Target, a polyketide cyclase / dehydrase and lipid transport protein from Opitutaceae (possibly one domain of it): MQTRLLTLTLAAPRATAFNFLADIENLPAWTGGLCEWVELHREGWWAYTALGELAVETKVDDIAGVIDLSLRHVSGWSLVIPLRVRSDGEGGALVHAACRQTAGLTDEHYERLFEALLTGLRELPAQLHPELAVA

Starting nanobody, numbered sequentially along the chain: QVQLVESGGGLVQAGGSLRLSCGASGTTLRLHEMGWYRQASGKQRELVASITSADFTSYADSVKGRFTISRDNAKNTVYLQMNSLKPEDTAVYYCKAIFLAGRERSEYWGQGTQVTVSS

Predicted complex (target, then binder):
């Protein structure tokens, strides 16, 4: 059982980073290719991922900067990715993510999951500020 | 047009083994996920095991360590190796396949195969 932490600094304001990450429709954009697309069904959000079809929920607290992303597979396993977004005090944002290995993931599957998330989060500055990335 | 062909069910003594197979034919759509569900008499159908096209596997807690799912990518075929069978594994086992075409999802089920585990 592993937990790995990711931290990144963004030039984007806290509100911009928070709103981007809190929006389930942006899940494909920052998960490093794990999530192909999301769709809203009558029963809630669904993600179509390399891990299979997953029910998706978010629990957010904008004041505290909390985004808890929950993914649930029909077999009963689930994954919670807690995100925390804070101001860096200079007009930018600090984002923390935790990736915990659940009992249902092998070490190999966890490594693939973590590397994809790391890749996607590293590209987040370009997605929030594409004009700065071109400069 | 899509057909799922199941085989390998039957009667077996407790502690024994069976291997189920399920082949999908009649489509060129991209396979996303295949798996096995089971339904015991008077109960709801439950997932037993699944495998994605990226080879991620999932198992119900009741079968972990005893059942193994695998696939043959070239044939759109999935296998379920069932070891250390118990009377509570008795059920009709159904194959399920999910195909994707762009953002369009198609779901198919087999006819089911009976597995009976005697004590």

The starting site spanned target strands bearing Glu36, Trp37, Tyr48, Glu53, His73 and Trp77, neighbouring loops including Ala50 and Leu51, and helical residues His109 and Arg112. All structures and outcomes here were computed from models of the interface, not measured. Mutations were always in the nanobody, and each variant was built on and compared with the incumbent, the best design up to then.

The first variant was p.Ser50Asp/p.Thr52Ile/p.Asp55Ala/p.Ile98Met. In CDR2, Ser50 and Asp55 had grazed target His73 and His109 respectively, while Thr52 hydrogen-bonded to the target's Ala50 backbone and lay against Leu51. CDR3's Ile98 had rested on target Glu53. The set was expected to reduce affinity sharply, and no reliable complex emerged. Losing the threonine hydroxyl may have mattered, though four simultaneous mutations left that open.

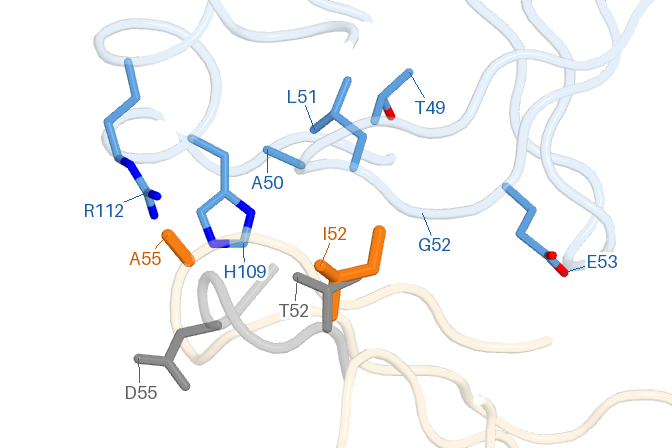
The p.Thr52Ile/p.Asp55Ala mutations overlaid on the incumbent's pose, with old side chains gray, new ones orange and target residues, including Ala50, Leu51 and His109, blue. Here and below, any dashes link polar atoms that lie close in one sampled model; the description keeps to bonds found in a majority of the models.

In p.His32Phe/p.Thr57Pro, CDR1's histidine had brushed target Thr49, Gly52 and Glu53, and CDR2's threonine had brushed His109. This pair was expected to reduce affinity. Pro57 kept its faint contact, but Phe32 found no lasting partner. Although binder Leu100 gained target Tyr48, binder Arg30 lost its salt bridge to Glu36 and Glu33 its hydrogen bond to His73, suggesting that CDR1 had been unsettled.

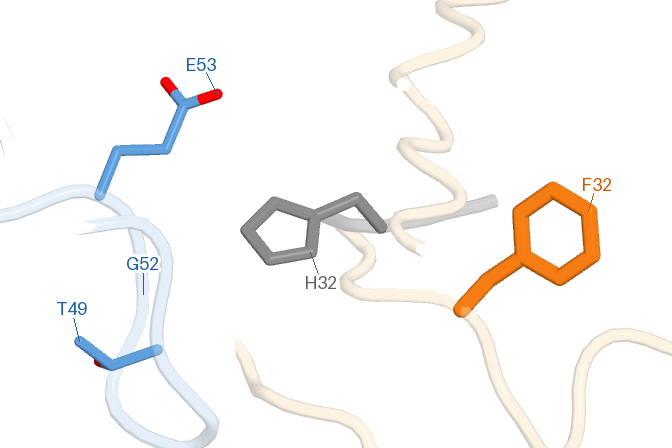
Close-up of p.His32Phe beside target Thr49, Gly52 and Glu53.

Next came p.Ser58Asp/p.Arg105Tyr. CDR2's Ser58 had hydrogen-bonded to target Trp77, and CDR3's Arg105 had leaned on target Tyr48 and formed a salt bridge with Glu53. A large reduction in affinity was expected, and the binding mode was uncertain. Adding an acid while removing a base may have suited this glutamate-rich site poorly.

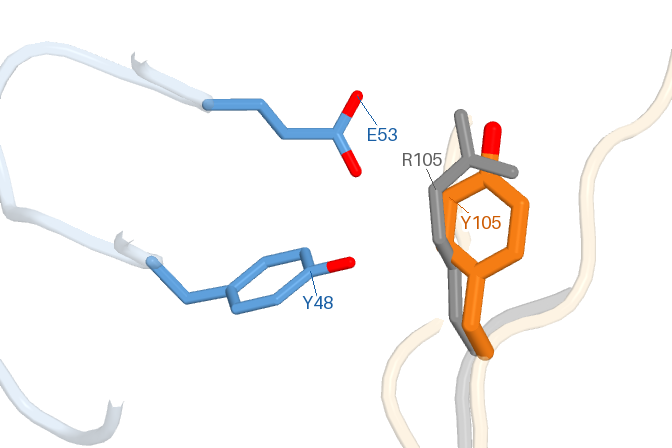
The p.Arg105Tyr mutation overlaid on the incumbent's pose, with target Tyr48 and Glu53.

With p.Ala54Asp/p.Ser58Leu, CDR2 gave up an alanine that touched target Ala50 and bonded through its backbone to Arg112, plus the serine bonded to Trp77. The pair was expected to enhance affinity and became the incumbent. Asp54 formed a salt bridge with target Arg112 and a backbone hydrogen bond to His109, while Leu58 settled against His73 and Trp77. Binder Glu33 also traded its like-charge encounter with target Glu53 for a bond to that residue's backbone. Better charge pairing and nonpolar packing could both have contributed.

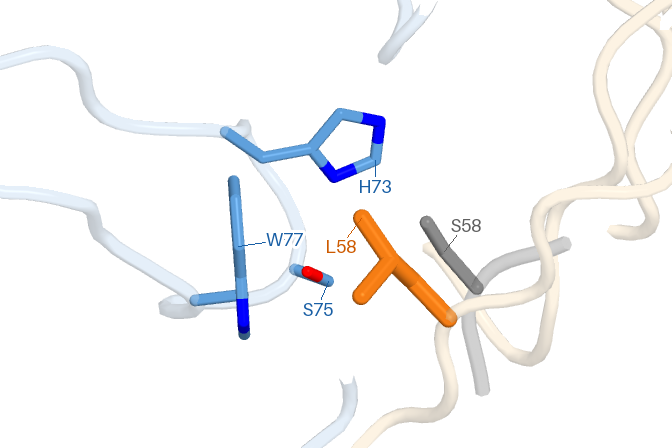
Close-up of p.Ser58Leu with target His73, Ser75 and Trp77.

The variant p.Leu58Gly/p.Leu100Phe replaced that new leucine on target His73 and Trp77, and a CDR3 leucine on Trp37. It was expected to reduce affinity. Phe100 reached both Trp37 and Tyr48, but Gly58 only skimmed Ser75. Binder Glu33 lost both hydrogen bonds and again approached target Glu53's negative charge, losses that apparently outweighed the extra aromatic contact.

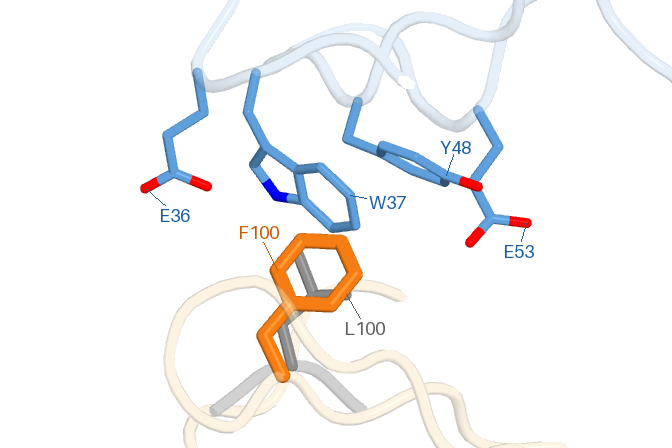
Close-up of p.Leu100Phe among target Glu36, Trp37, Tyr48 and Glu53.

In p.Arg30His/p.Asp55Glu/p.Leu58Ala/p.Arg105Lys, the original residues had respectively paired with target Glu36, grazed His109, covered His73 and Trp77, and engaged Tyr48 and Glu53. Together, the mutations were expected to reduce affinity greatly. Lys105 preserved the salt bridge and hydrogen-bonded to Tyr48, but His30 and Glu55 held no stable contacts, and Ala58 made only faint ones. The missing Glu36 salt bridge and thinner packing were plausible causes.

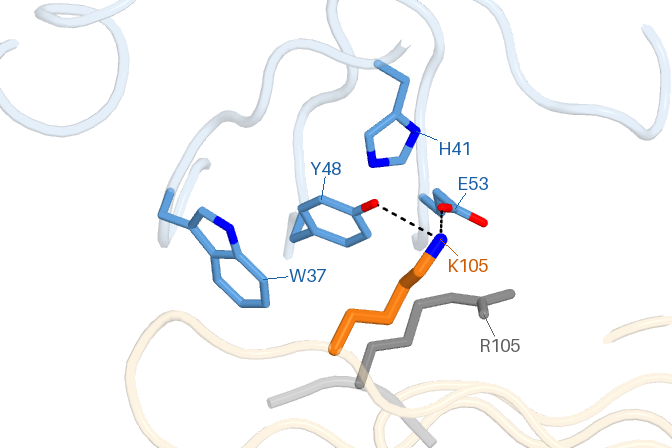
Close-up of p.Arg105Lys with target Trp37, His41, Tyr48 and Glu53.

Then came p.His32Ile/p.Glu104Gly. In this incumbent, His32 lay against target Tyr48 and Gly52, while CDR3's Glu104 had no consistent partner. The expected reduction in affinity was large. No trustworthy pose was found, so contacts could not explain it.

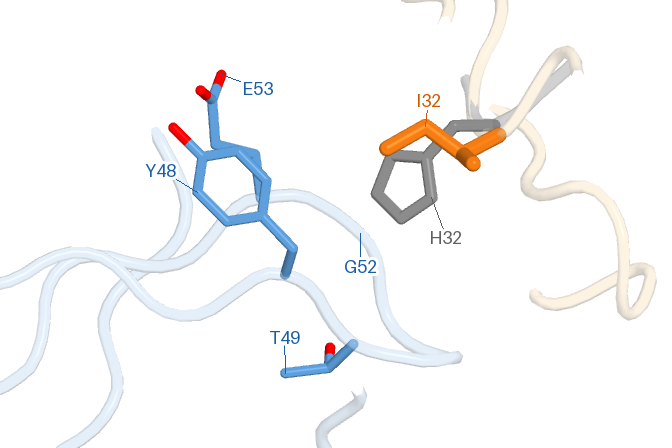
Close-up of p.His32Ile near target Tyr48, Thr49, Gly52 and Glu53.

The pair p.Leu58Ser/p.Arg105Ser removed the leucine on target His73 and Trp77 and the arginine on Tyr48 and Glu53. It was expected to reduce affinity. Ser58 regained its bond to Trp77, and Ser105 touched Tyr48 and bonded to target Glu39 through both side chain and backbone. Binder Lys96 took over the Glu53 salt bridge. However, the bonds from binder Glu33 to His73 and Asp54 to His109 disappeared, perhaps cancelling those gains.

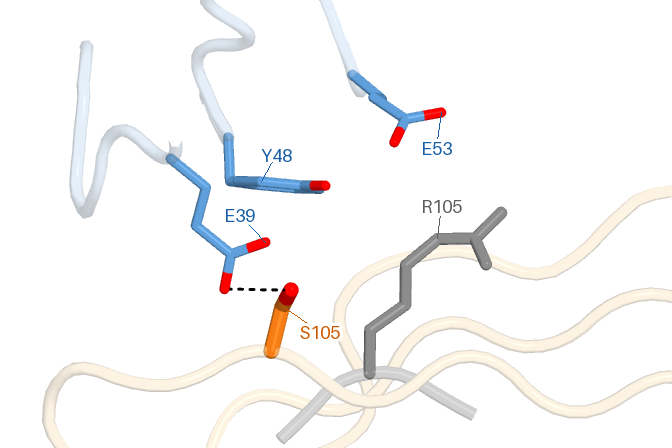
Close-up of p.Arg105Ser with target Glu39, Tyr48 and Glu53.

In p.Tyr59Phe/p.Arg105Thr, the CDR2 tyrosine had made no regular target contact, while the arginine again came off Tyr48 and Glu53. Affinity was expected to be much reduced, and the complex could not be placed with confidence. Threonine's branch may have fitted poorly, but the effect of Phe59 was not separated.

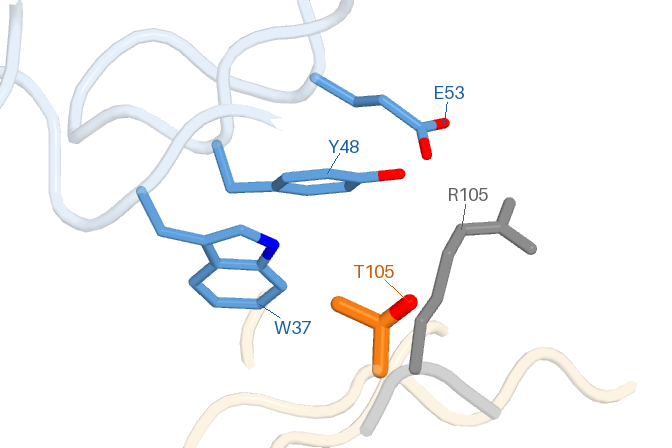
The p.Arg105Thr mutation overlaid on the incumbent's pose, with target Trp37, Tyr48 and Glu53.

The variant p.His32Ile/p.Leu58Ser/p.Glu104Gly/p.Arg105Ser merged two earlier pairs. It replaced the histidine on target Tyr48 and Gly52, the leucine on His73 and Trp77, the unpartnered glutamate, and the arginine on Tyr48 and Glu53. Although each pair had fared worse alone, the combination was expected to enhance affinity, and it became the incumbent. Ile32 sat against target Gly52, Ser58 bonded to Trp77, and Gly104 brushed Trp37 and Glu39. Ser105 hydrogen-bonded to both Glu39 and Tyr48, and binder Ser50 gained a bond to His73. Possibly, a flexible, uncharged glycine helped the adjacent serine settle against acidic Glu39.

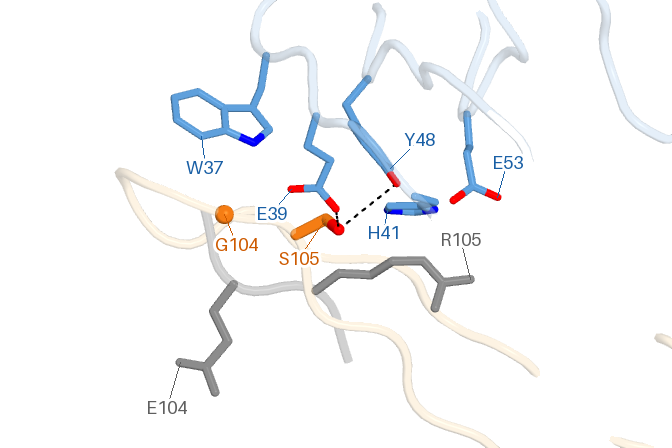
Close-up of p.Glu104Gly/p.Arg105Ser with target Trp37, Glu39, Tyr48 and Glu53.

With p.Ser58Phe/p.Ser105Phe, rings replaced the serine bonded to target Trp77 and the one bonded to Glu39 and Tyr48. This was expected to reduce affinity steeply, and it gave no dependable pose. Phenylalanine could supply none of those side-chain hydrogen bonds, and its bulk may have crowded either spot.

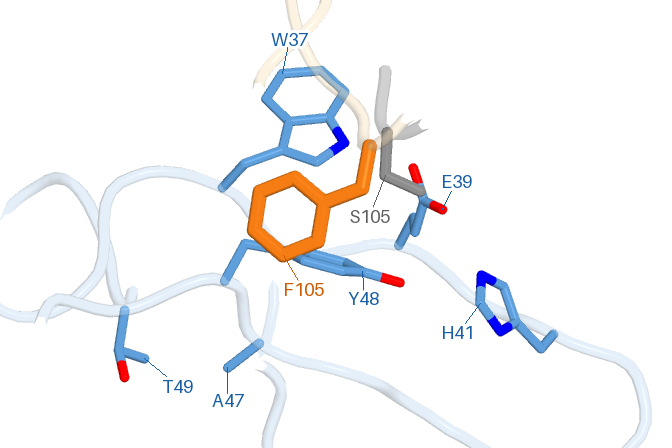
The p.Ser105Phe mutation overlaid on the incumbent's pose, with target Trp37, Glu39, His41 and Tyr48.

Next was p.Arg30His/p.Ser50His/p.Asp54Gly/p.Gly102Asn. Arg30 had paired with target Glu36, and Ser50 had bonded to His73. Asp54 by now only skimmed target Ala50, His109 and Arg112, as CDR3's Gly102 did Trp37. Reduced affinity was expected. Both histidines hydrogen-bonded to the old partners and Gly54 made backbone bonds to Ala50 and Arg112, while Asn102 made no lasting contact. The likely costs were the lost salt bridges to target Glu36 and Glu53 (the latter from binder Lys96) and the loss of Trp77 contacts from binder Phe56 and Ser58.

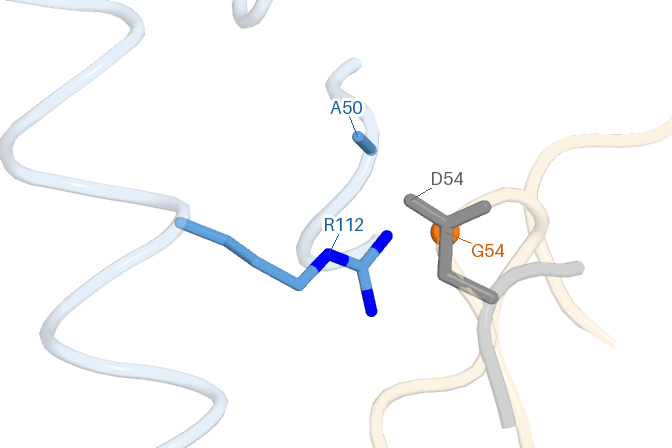
Close-up of p.Asp54Gly with target Ala50 and Arg112.

The double reversion p.Asp54Ala/p.Ser105Arg removed the lightly engaged aspartate and the serine bonded to target Glu39 and Tyr48. It was expected to reduce affinity substantially. Both restored residues recovered their starting contacts, but the Glu39 bonds were gone, binder Ile32 and Glu33 left target Gly52, and Arg30 no longer lay against Glu36. This suggested that Ile32 and Gly104 were useful only alongside Asp54, Ser105 or both.

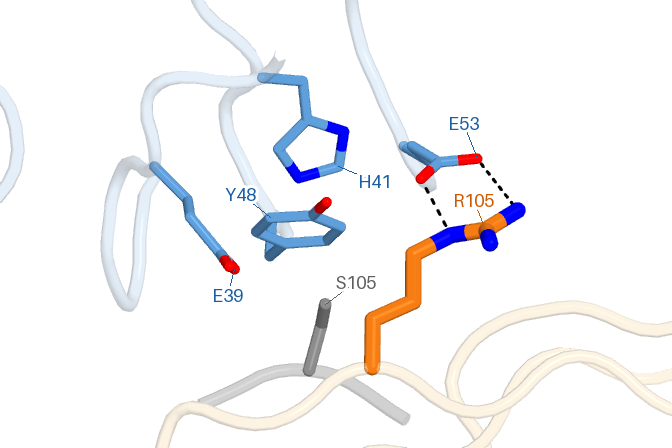
Close-up of p.Ser105Arg with target Glu39, His41, Tyr48 and Glu53.

In p.Thr52Ile/p.Asp54Glu/p.Leu100Tyr/p.Ser105Ile, Thr52 had held target Ala50 and Leu51, and Asp54 had made only glancing contacts. Leu100 had nestled among target Glu36, Trp37 and Tyr48, and Ser105 had bonded to Glu39 and Tyr48. The mutations were expected to reduce affinity heavily, and no convincing complex formed. Swapping two bonding hydroxyl residues for isoleucines was one possible reason.

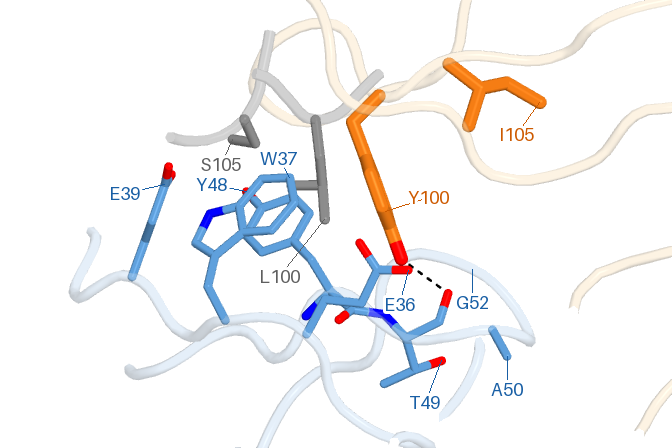
Close-up of p.Leu100Tyr/p.Ser105Ile with target Glu36, Trp37, Glu39 and Tyr48.

The variant p.Arg30Phe/p.Ile32Phe/p.Gly104Val/p.Ser105Gly altered the residues that respectively paired with target Glu36, sat on Gly52, brushed Trp37 and Glu39, and bonded to Glu39 and Tyr48. Here the expected reduction in affinity was severe, with the pose unresolved. Removing both the arginine's charge and the serine's hydroxyl may have stripped polar anchors from two loops at once.

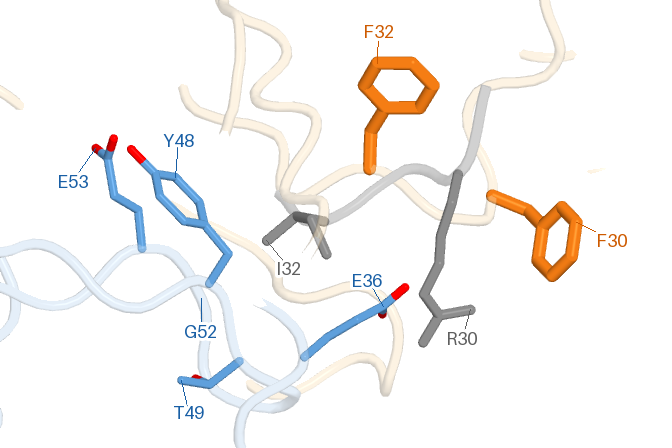
The p.Arg30Phe/p.Ile32Phe mutations overlaid on the incumbent's pose, with target Glu36, Tyr48, Gly52 and Glu53.

The best design overall carried p.His32Ile/p.Ala54Asp/p.Glu104Gly/p.Arg105Ser relative to the start. Its interface was confidently modelled, and the mutations were expected to enhance affinity greatly.

Final nanobody: QVQLVESGGGLVQAGGSLRLSCGASGTTLRLIEMGWYRQASGKQRELVASITSDDFTSYADSVKGRFTISRDNAKNTVYLQMNSLKPEDTAVYYCKAIFLAGRGSSEYWGQGTQVTVSS

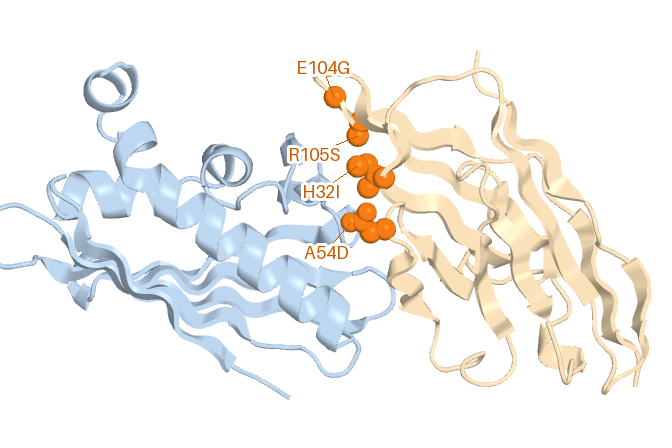
The whole final complex, with the target pale blue, the binder pale orange and side chains that differ from the start as orange spheres.

For this target, the predictions favored positive charges at binder positions 30 and 96, facing target Glu36 and Glu53. They favored small hydroxyl side chains at binder 50, 52, 58 and 105, bonding respectively to target His73, the Ala50 backbone, Trp77, and Glu39 with Tyr48. Binder Glu33 added bonds to His73 and the Glu53 backbone. Nonpolar packing came from binder Leu47 on target Val74 and Ser75, Phe56 on Leu51, Trp77, Leu105 and His109, and Ile98 and Leu100 around Tyr48, with binder Arg103 lying on Trp37.

Context mattered: Ser105 was favored in company with Ile32 and Gly104, leucine at 58 served in an earlier background, and Asp54 stayed even after its salt bridge faded. The predictions argued against replacing Arg30 or Thr52, putting aromatic rings at 32, 58, 100 or 105, and using branched residues at 105. Since no mutation was tried alone, each of these cautions rested on combinations.